# A minibinder against a RelE/ParE family toxin

The target is a type II toxin-antitoxin system RelE/ParE family toxin from the Erythrobacter/Porphyrobacter group. All structures and effects here come from computation, not from experiment.

Target: MTAATRYSQAARGDLLDIWLHIAADDVTAADNQLGRLEAAVTRLRDFPDIGHHREDAGRSLRVLLQDSFLIIYRHEPDAGVVTIERIVHGSRNLTAIFDA

Starting design: DKEKDYIEFDDFEPLLNFFQKEFEPRLRRFRRSISSSGPSPSARAKALKKIKSAARKKFKKEDKELVKKNKKKKKKKKKKKKQ

Structure prediction before any mutation:
């Protein structure tokens, strides 16, 4: 069985922000971007450890790049759970995100 | 703690349906206004920021209700499994 996925409130808000930003110009493009992000999360359910591990965070935080977006997540192997914490544009300051 | 703010879902289809139903009509009006002799670029950016702010506020409210329903569903499943 694949890992279970769950989403933080912040990550759910991130998805809206991404959709709104693109949909202001092109709703089809916005839907397609979220579809690609969904596919990336589907890969994480099967292969939870493919994202870059951030050892300096002192946690099980990982980062996977999809297009220009970073999927910031945790993998808890004992629970079989992948937790999506944030989905942010790749230009964002990762240090501030990982301090949380 | 932070556990009660997490939601499990398998795909984005319900989110996309909600985004389209609730926010696409206002964005469609916005797009129509910029394709005519409409407002300046700075006025356009300000109007879009306002639309996004309102959408975020509405989604935050709906997300709280989704979390409540998700907890109720999980509680029901645990009770059913205990026989």
């Amino acid at each position: 069985m694949t890992a279970a996925t769950r989403y933080s409130q912040a990550a759910r808000g991130d998805l809206l922000d991404i959709w709104l930003h693109i949909a202001a110009d092109d709703v089809t493009a916005a839907d397609n971007q979220l579809g690609r992000l969904e596919a990336a999360v589907t890969r994480l359910r099967d292969f939870p450890d493919i994202g870059h591990h951030r050892e300096d965070a002192g946690r099980s935080l990982r980062v996977l790049l999809q297009d220009s977006f970073l999927i910031i997540y945790r993998h808890e192997p004992d629970a079989g759970v992948v937790t999506i914490e944030r989905i942010v544009h790749g230009s964002r300051n990762l240090t501030a995100i990982f301090d949380a | 703690d932070k556990e009660k703010d997490y939601i499990e879902f398998d795909d984005f289809e319900p989110l996309l349906n909600f985004f389209q139903k609730e926010f696409e009509p206002r964005l469609r009006r916005f797009r129509r206004s910029i394709s005519s002799s409409g407002p300046s670029p700075s006025a356009r950016a300000k109007a879009l920021k306002k639309i996004k702010s309102a959408a975020r506020k509405k989604f935050k409210k709906e997300d709280k209700e989704l979390v409540k329903k998700n907890k109720k569903k999980k509680k029901k499943k645990k009770k059913k499994k205990k026989q």

The 83-residue binder meets the target with an N-terminal loop and two helices. In the loop, I7 pairs backbone to backbone with target Y7, and Y6 lies across the target's strands. Helix 1 sets F12, L16, F19, F23 and L27 against a largely nonpolar surface that includes target L15, L16, W19 and L34. Helix 2 covers target L20 and A24, while its R56 and D63 form salt bridges with target D17 and R12, respectively.

## Helix 1 along the target's helices

Trial 1 combines D10W, F23W and A55T. The binder's D10 has a backbone hydrogen bond to target R45, F23 rests on target L16 and W19, and A55 touches target L20. Scoring against the target places predicted binding far below the running best, the starting design. No reliable complex emerges. All three side chains grow, so crowding is plausible, but the cause cannot be assigned.

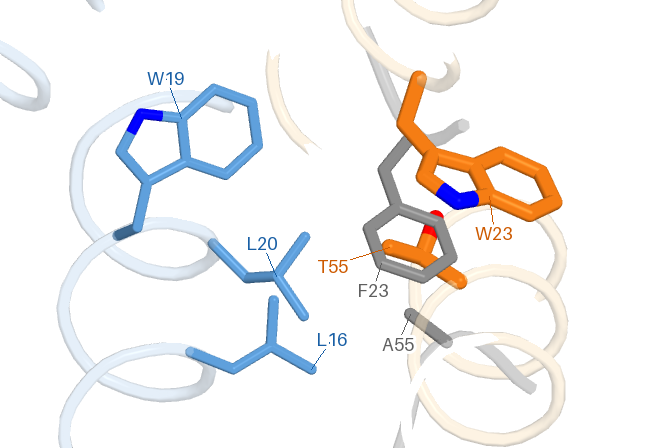
F23W and A55T near target L16, W19 and L20, with old side chains in gray, new ones in orange and target residues in blue. Only one of the repeated predictions is pictured each time, with dashes for its possible hydrogen bonds; the text follows the consensus of the predictions, so the two can differ.

Trial 2 makes E13R, at a binder position with no lasting target contact. Consider its effect: it tends to improve predicted binding, and it is carried forward. R13 forms a salt bridge with target E38. The binder's F9 gains a backbone hydrogen bond with target T5 and packing on target E38 and V41, and its D11 no longer sits close to E38. A positive charge probably suits this acidic spot and helps seat the start of the helix.

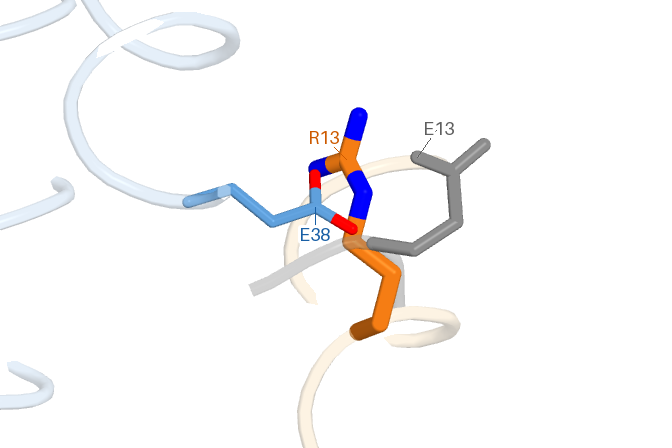
E13R beside target E38, with the old binder laid onto the new pose.

Trial 3 brings L16A, E24F and A55V. The binder's L16 lies against target L15 and L34, E24 against target V27 and near the like-charged D31, and A55 against target L20. Predicted binding with this set worsens. A16 only grazes target D31 and L34, while F24 and V55 keep the old packing partners. The pose shifts, and the binder's F9 loses its recent gains. Lost leucine bulk is a likely contributor, though it is not tested alone.

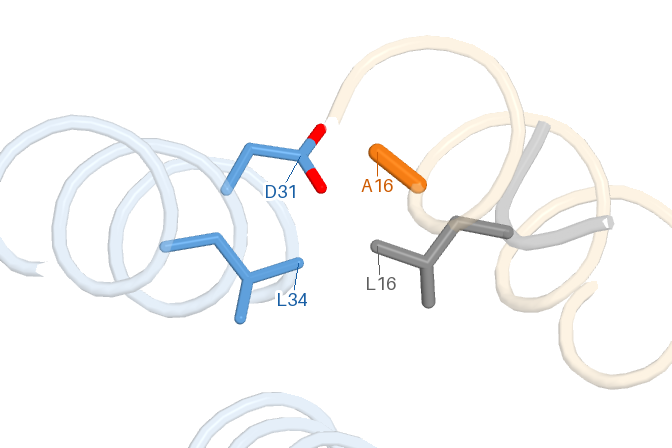
L16A near target D31 and L34, with the old binder laid onto the new pose.

Trial 4 is Q20M. The binder's Q20 touches target W19 and L34 and hydrogen-bonds to target D31. Honestly, the mutant looks like a wash in the prediction, and it is not kept. M20 lies against W19 and D31 without the hydrogen bond, which suggests that packing can stand in for that bond.

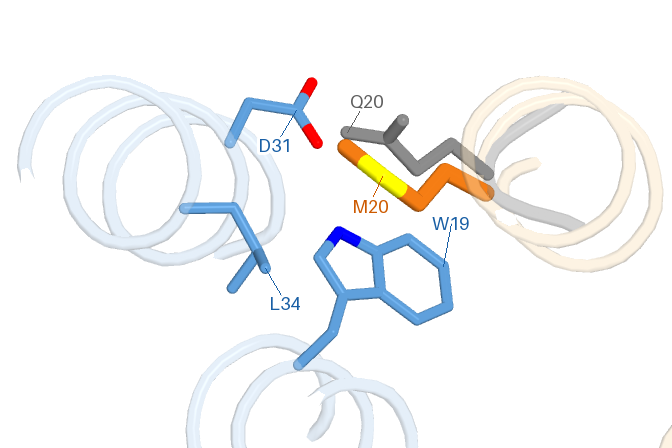
Q20M among target W19, D31 and L34.

Trial 5 is F12T, replacing a binder ring that rests on target Y7 and R12. It seems that the variant, as modelled, binds less strongly than the running best. T12 still touches Y7 and adds a hydrogen bond to target E38, but the binder's F9 leaves target E38 and V41, and its D10 loses a salt bridge with target R45. A small polar side chain probably cannot fill the space that holds this end of the helix in place.

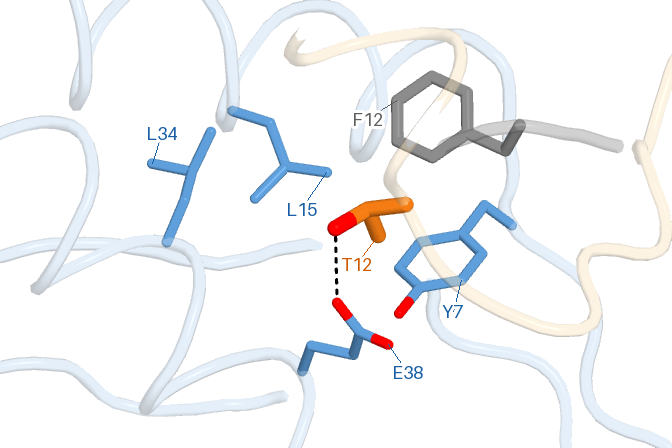
F12T near target Y7, L15, L34 and E38, with the old binder laid onto the new pose.

## Around target W19 and A24

Trial 6 is F23V, where the binder's phenylalanine leans on target W19. Per the run, it appears to compromise predicted binding. V23 still touches W19, and the binder's L27 adds contact with target A23, so the contacts alone do not explain the drop. Valine may cover the tryptophan less fully, and it is generally a poorer helix former.

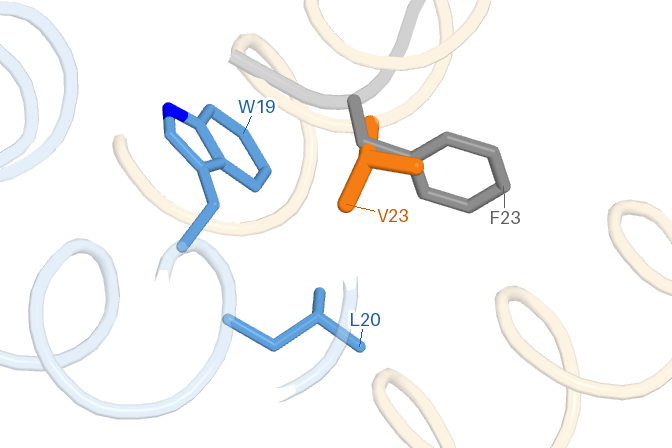
F23V next to target W19 and L20.

Trial 7 joins E24M, L27Q and D63R. The binder's E24 sits on target V27 near D31, L27 touches target W19, and D63 makes a salt bridge with target R12. Scoring puts this trio's predicted binding far below the running best. The model finds no dependable placement for the binder. D63R would turn an attraction into a repulsion, and L27Q makes a nonpolar contact polar; either could contribute.

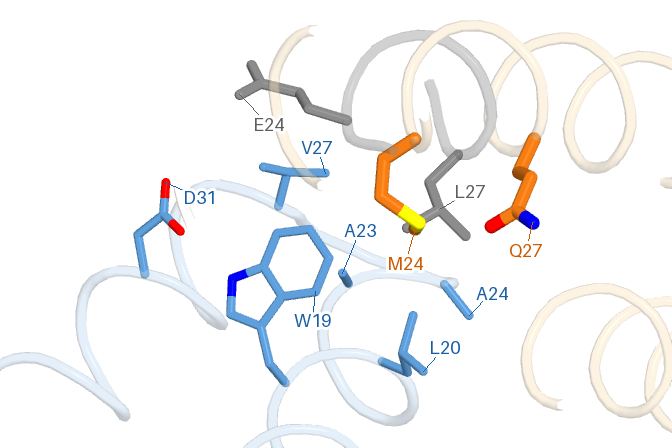
E24M and L27Q near target W19, L20, A23, A24, V27 and D31.

Trial 8 combines F12Y, E24M and L48M, at binder positions that touch target Y7 and R12, target V27, and target A24, respectively. Consider the three together: they tend to worsen predicted binding. Y12 hydrogen-bonds to target Y7 and E38 and reaches target L15, L34 and L37, while both methionines keep the old packing partners. However, the binder's R13 loses its salt bridge with E38, and its F9 leaves target E38 and V41. Those losses may outweigh the new contacts, though no single mutation can be blamed.

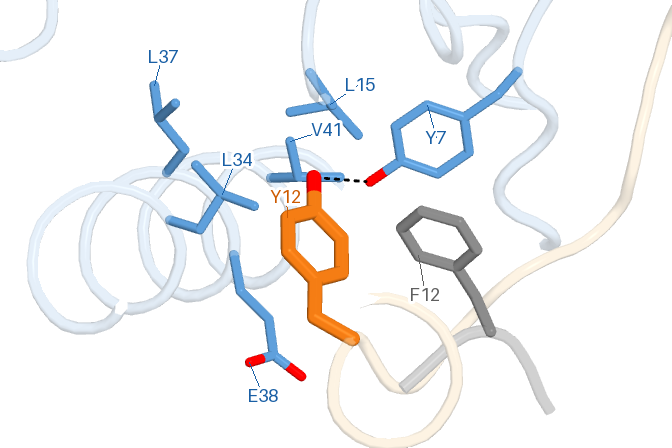
F12Y among target Y7, L15, L34, L37, E38 and V41, with the old binder laid onto the new pose.

Trial 9 is E24K, reversing the charge of the binder residue that lies on target V27 close to D31. Predicted binding with E24K holds, and the running best stands. K24 keeps V27, touches target W19 and forms a salt bridge with D31. The better charge match brings no clear gain, perhaps because water competes for an exposed ion pair.

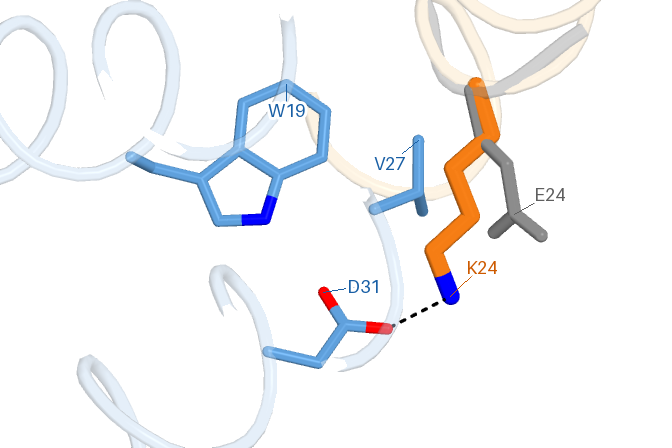
E24K beside target W19, V27 and D31.

Trial 10 brings D10G, F12Y and L48I. The binder's D10 pairs with target R45, F12 rests on target Y7 and R12, and L48 on target A24. Honestly, this mutant looks like a step backward in predicted binding. G10 has no steady contact, and I48 stays on A24. Y12 keeps the old partners, adds target L15 and hydrogen-bonds to the backbone of R12. The missing salt bridge and glycine's flexibility may cost something, and both variants with Y12 do worse, but neither mutation is isolated.

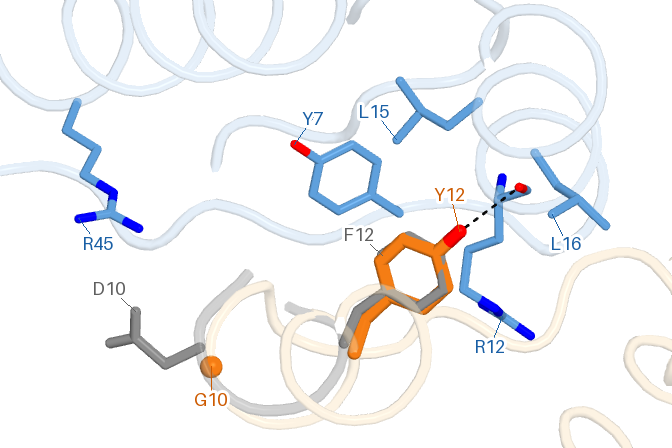
F12Y and D10G near target Y7, R12, L15, L16 and R45.

Trial 11 takes L48I alone, at the binder's contact with target A24. It seems that this variant is predicted to bind about as strongly as the running best, and it is not adopted. I48 covers A24 much as leucine does. This suggests that the drop in trial 10 comes from D10G, F12Y or both.

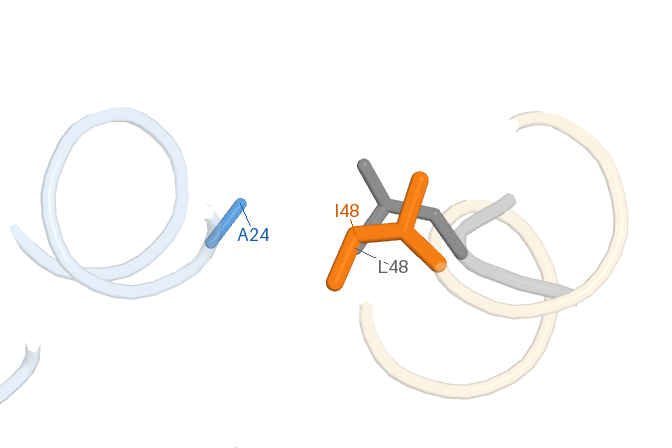
L48I against target A24.

## The target's strands and the surface around E38

Trial 12 is Y6E. The binder's Y6 lies on target R6, S8 and T83 and hydrogen-bonds to target R74 and E85. Per the run, Y6E appears to compromise predicted binding severely. E6 holds no steady contact, and the binder's F9 and D10 lose their hold on target E38, V41 and R45. Glutamate lacks the ring's flat surface and may be repelled by E85, so the loop probably loses an anchor.

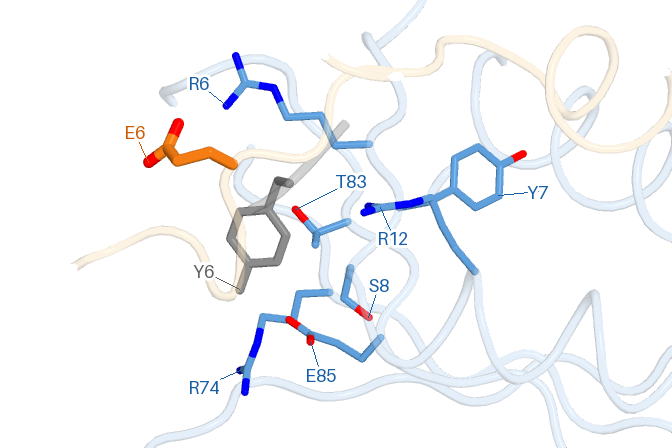
Y6E near target R6, Y7, S8, R12, R74, T83 and E85.

Trial 13 combines N17R, F19I and K75E. The binder's N17 and K75 have no regular target contact, and F19 touches target L16. Scoring places predicted binding above the running best, and all three mutations are carried forward. R17 forms a salt bridge with target E38, which the binder's R13 now lies against. I19 only brushes target L16, and E75 stays clear of the target. Added positive charge at E38 is the likeliest reason, though no variant separates the three.

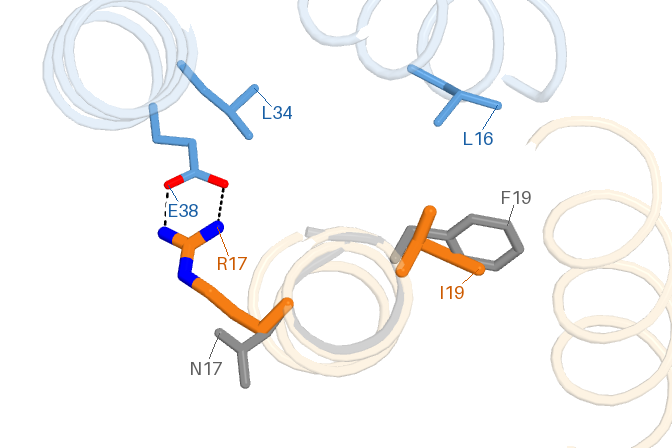
F19I and N17R near target L16, L34 and E38.

Trial 14 applies Q20M to the new running best, where the binder's Q20 still touches target W19 and L34 and bonds to D31. Consider Q20M in this setting: it tends to leave predicted binding alone, and it is not kept. M20 lies on W19 and L34, again suggesting that the hydrogen bond is replaceable.

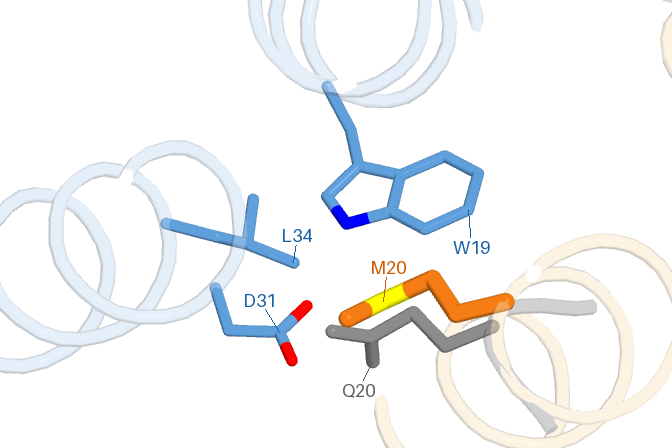
Q20M with target W19, D31 and L34.

## Helix 2 and the N-terminal loop

Trial 15 is K58D, at a helix 2 position with no stable target contact. Predicted binding with K58D holds, and the lysine stays. D58 makes no contact either, so the charge here is probably too far from the target to matter.

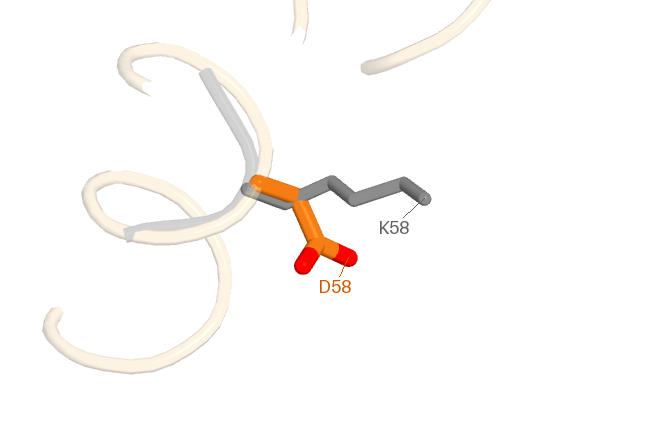
K58D, with no target residue close enough to be drawn.

Trial 16 is D5N, where the binder's aspartate has a backbone hydrogen bond to target R12. Honestly, the mutant looks like a wash in predicted binding, and it is not carried forward. N5 keeps that bond and adds one to target Q9. The backbone interaction probably needs no particular side chain, and the extra bond seems to add little.

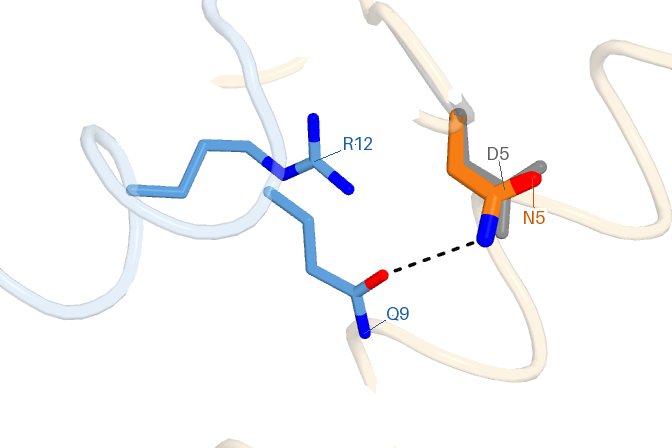
D5N beside target Q9 and R12.

Trial 17 joins Y6F, I7T and R13H. The binder's Y6 packs on the target's strands and bonds to target R74 and E85, I7 pairs with target Y7 and touches R12, and R13 rests on target E38. It seems that the variant, as modelled, binds far less strongly than the running best. F6 keeps the packing but loses the hydrogen bonds. T7 keeps its contacts and adds a hydrogen bond to R12, while H13 touches E38 and bonds to Y7. Losing the tyrosine hydroxyl and the positive charge near E38 could both matter, but their effects are not separated.

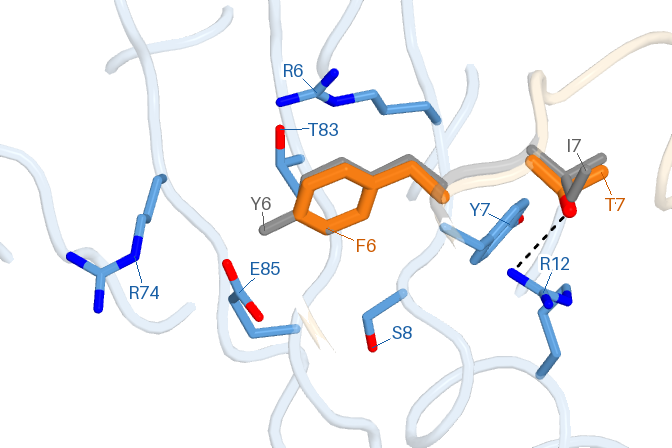
Y6F and I7T near target R6, Y7, S8, R12, R74, T83 and E85.

## The interface as a whole

The overall best design comes from trial 13 and carries E13R, N17R, F19I and K75E. Its interface is modelled with confidence, and its predicted binding is far better than that of the starting design.

Final design: DKEKDYIEFDDFRPLLRFIQKEFEPRLRRFRRSISSSGPSPSARAKALKKIKSAARKKFKKEDKELVKKNKKKKEKKKKKKKQ

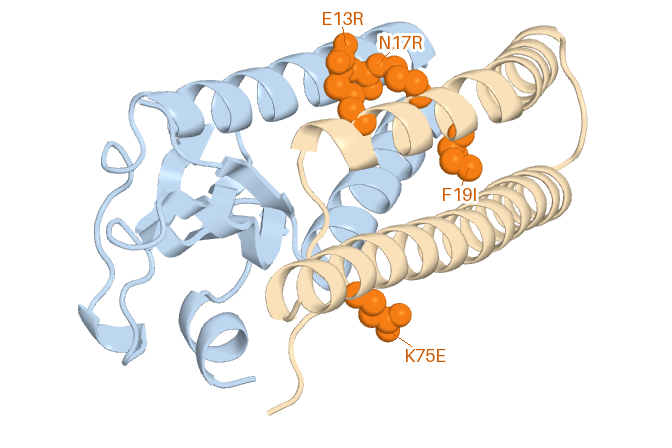
The final complex, with the target in pale blue, the binder in pale orange and the side chains that differ from the start as orange spheres.

The predictions favor a binder anchored on the target's strands, with tyrosine at position 6 reaching target R74 and E85, and the backbones of I7 and F9 pairing with target Y7 and T5. They favor positive charge facing target E38, supplied by arginines at 13 and 17, with the clearest evidence for 13. Phenylalanine is preferred at 12 and 23, against target Y7 and W19, respectively. On weaker evidence from combined mutations, they favor keeping the binder's L16 and L27 for nonpolar packing, and its D10 and D63 opposite target R45 and R12.

Binder positions 5, 20, 24, 48 and 58 tolerate the single mutations tried, and new polar contacts at 5 and 24 bring no predicted gain. The changes to avoid are an acid in place of Y6, small side chains in place of F12 or F23, and probably anything that costs the binder its salt bridge with target E38.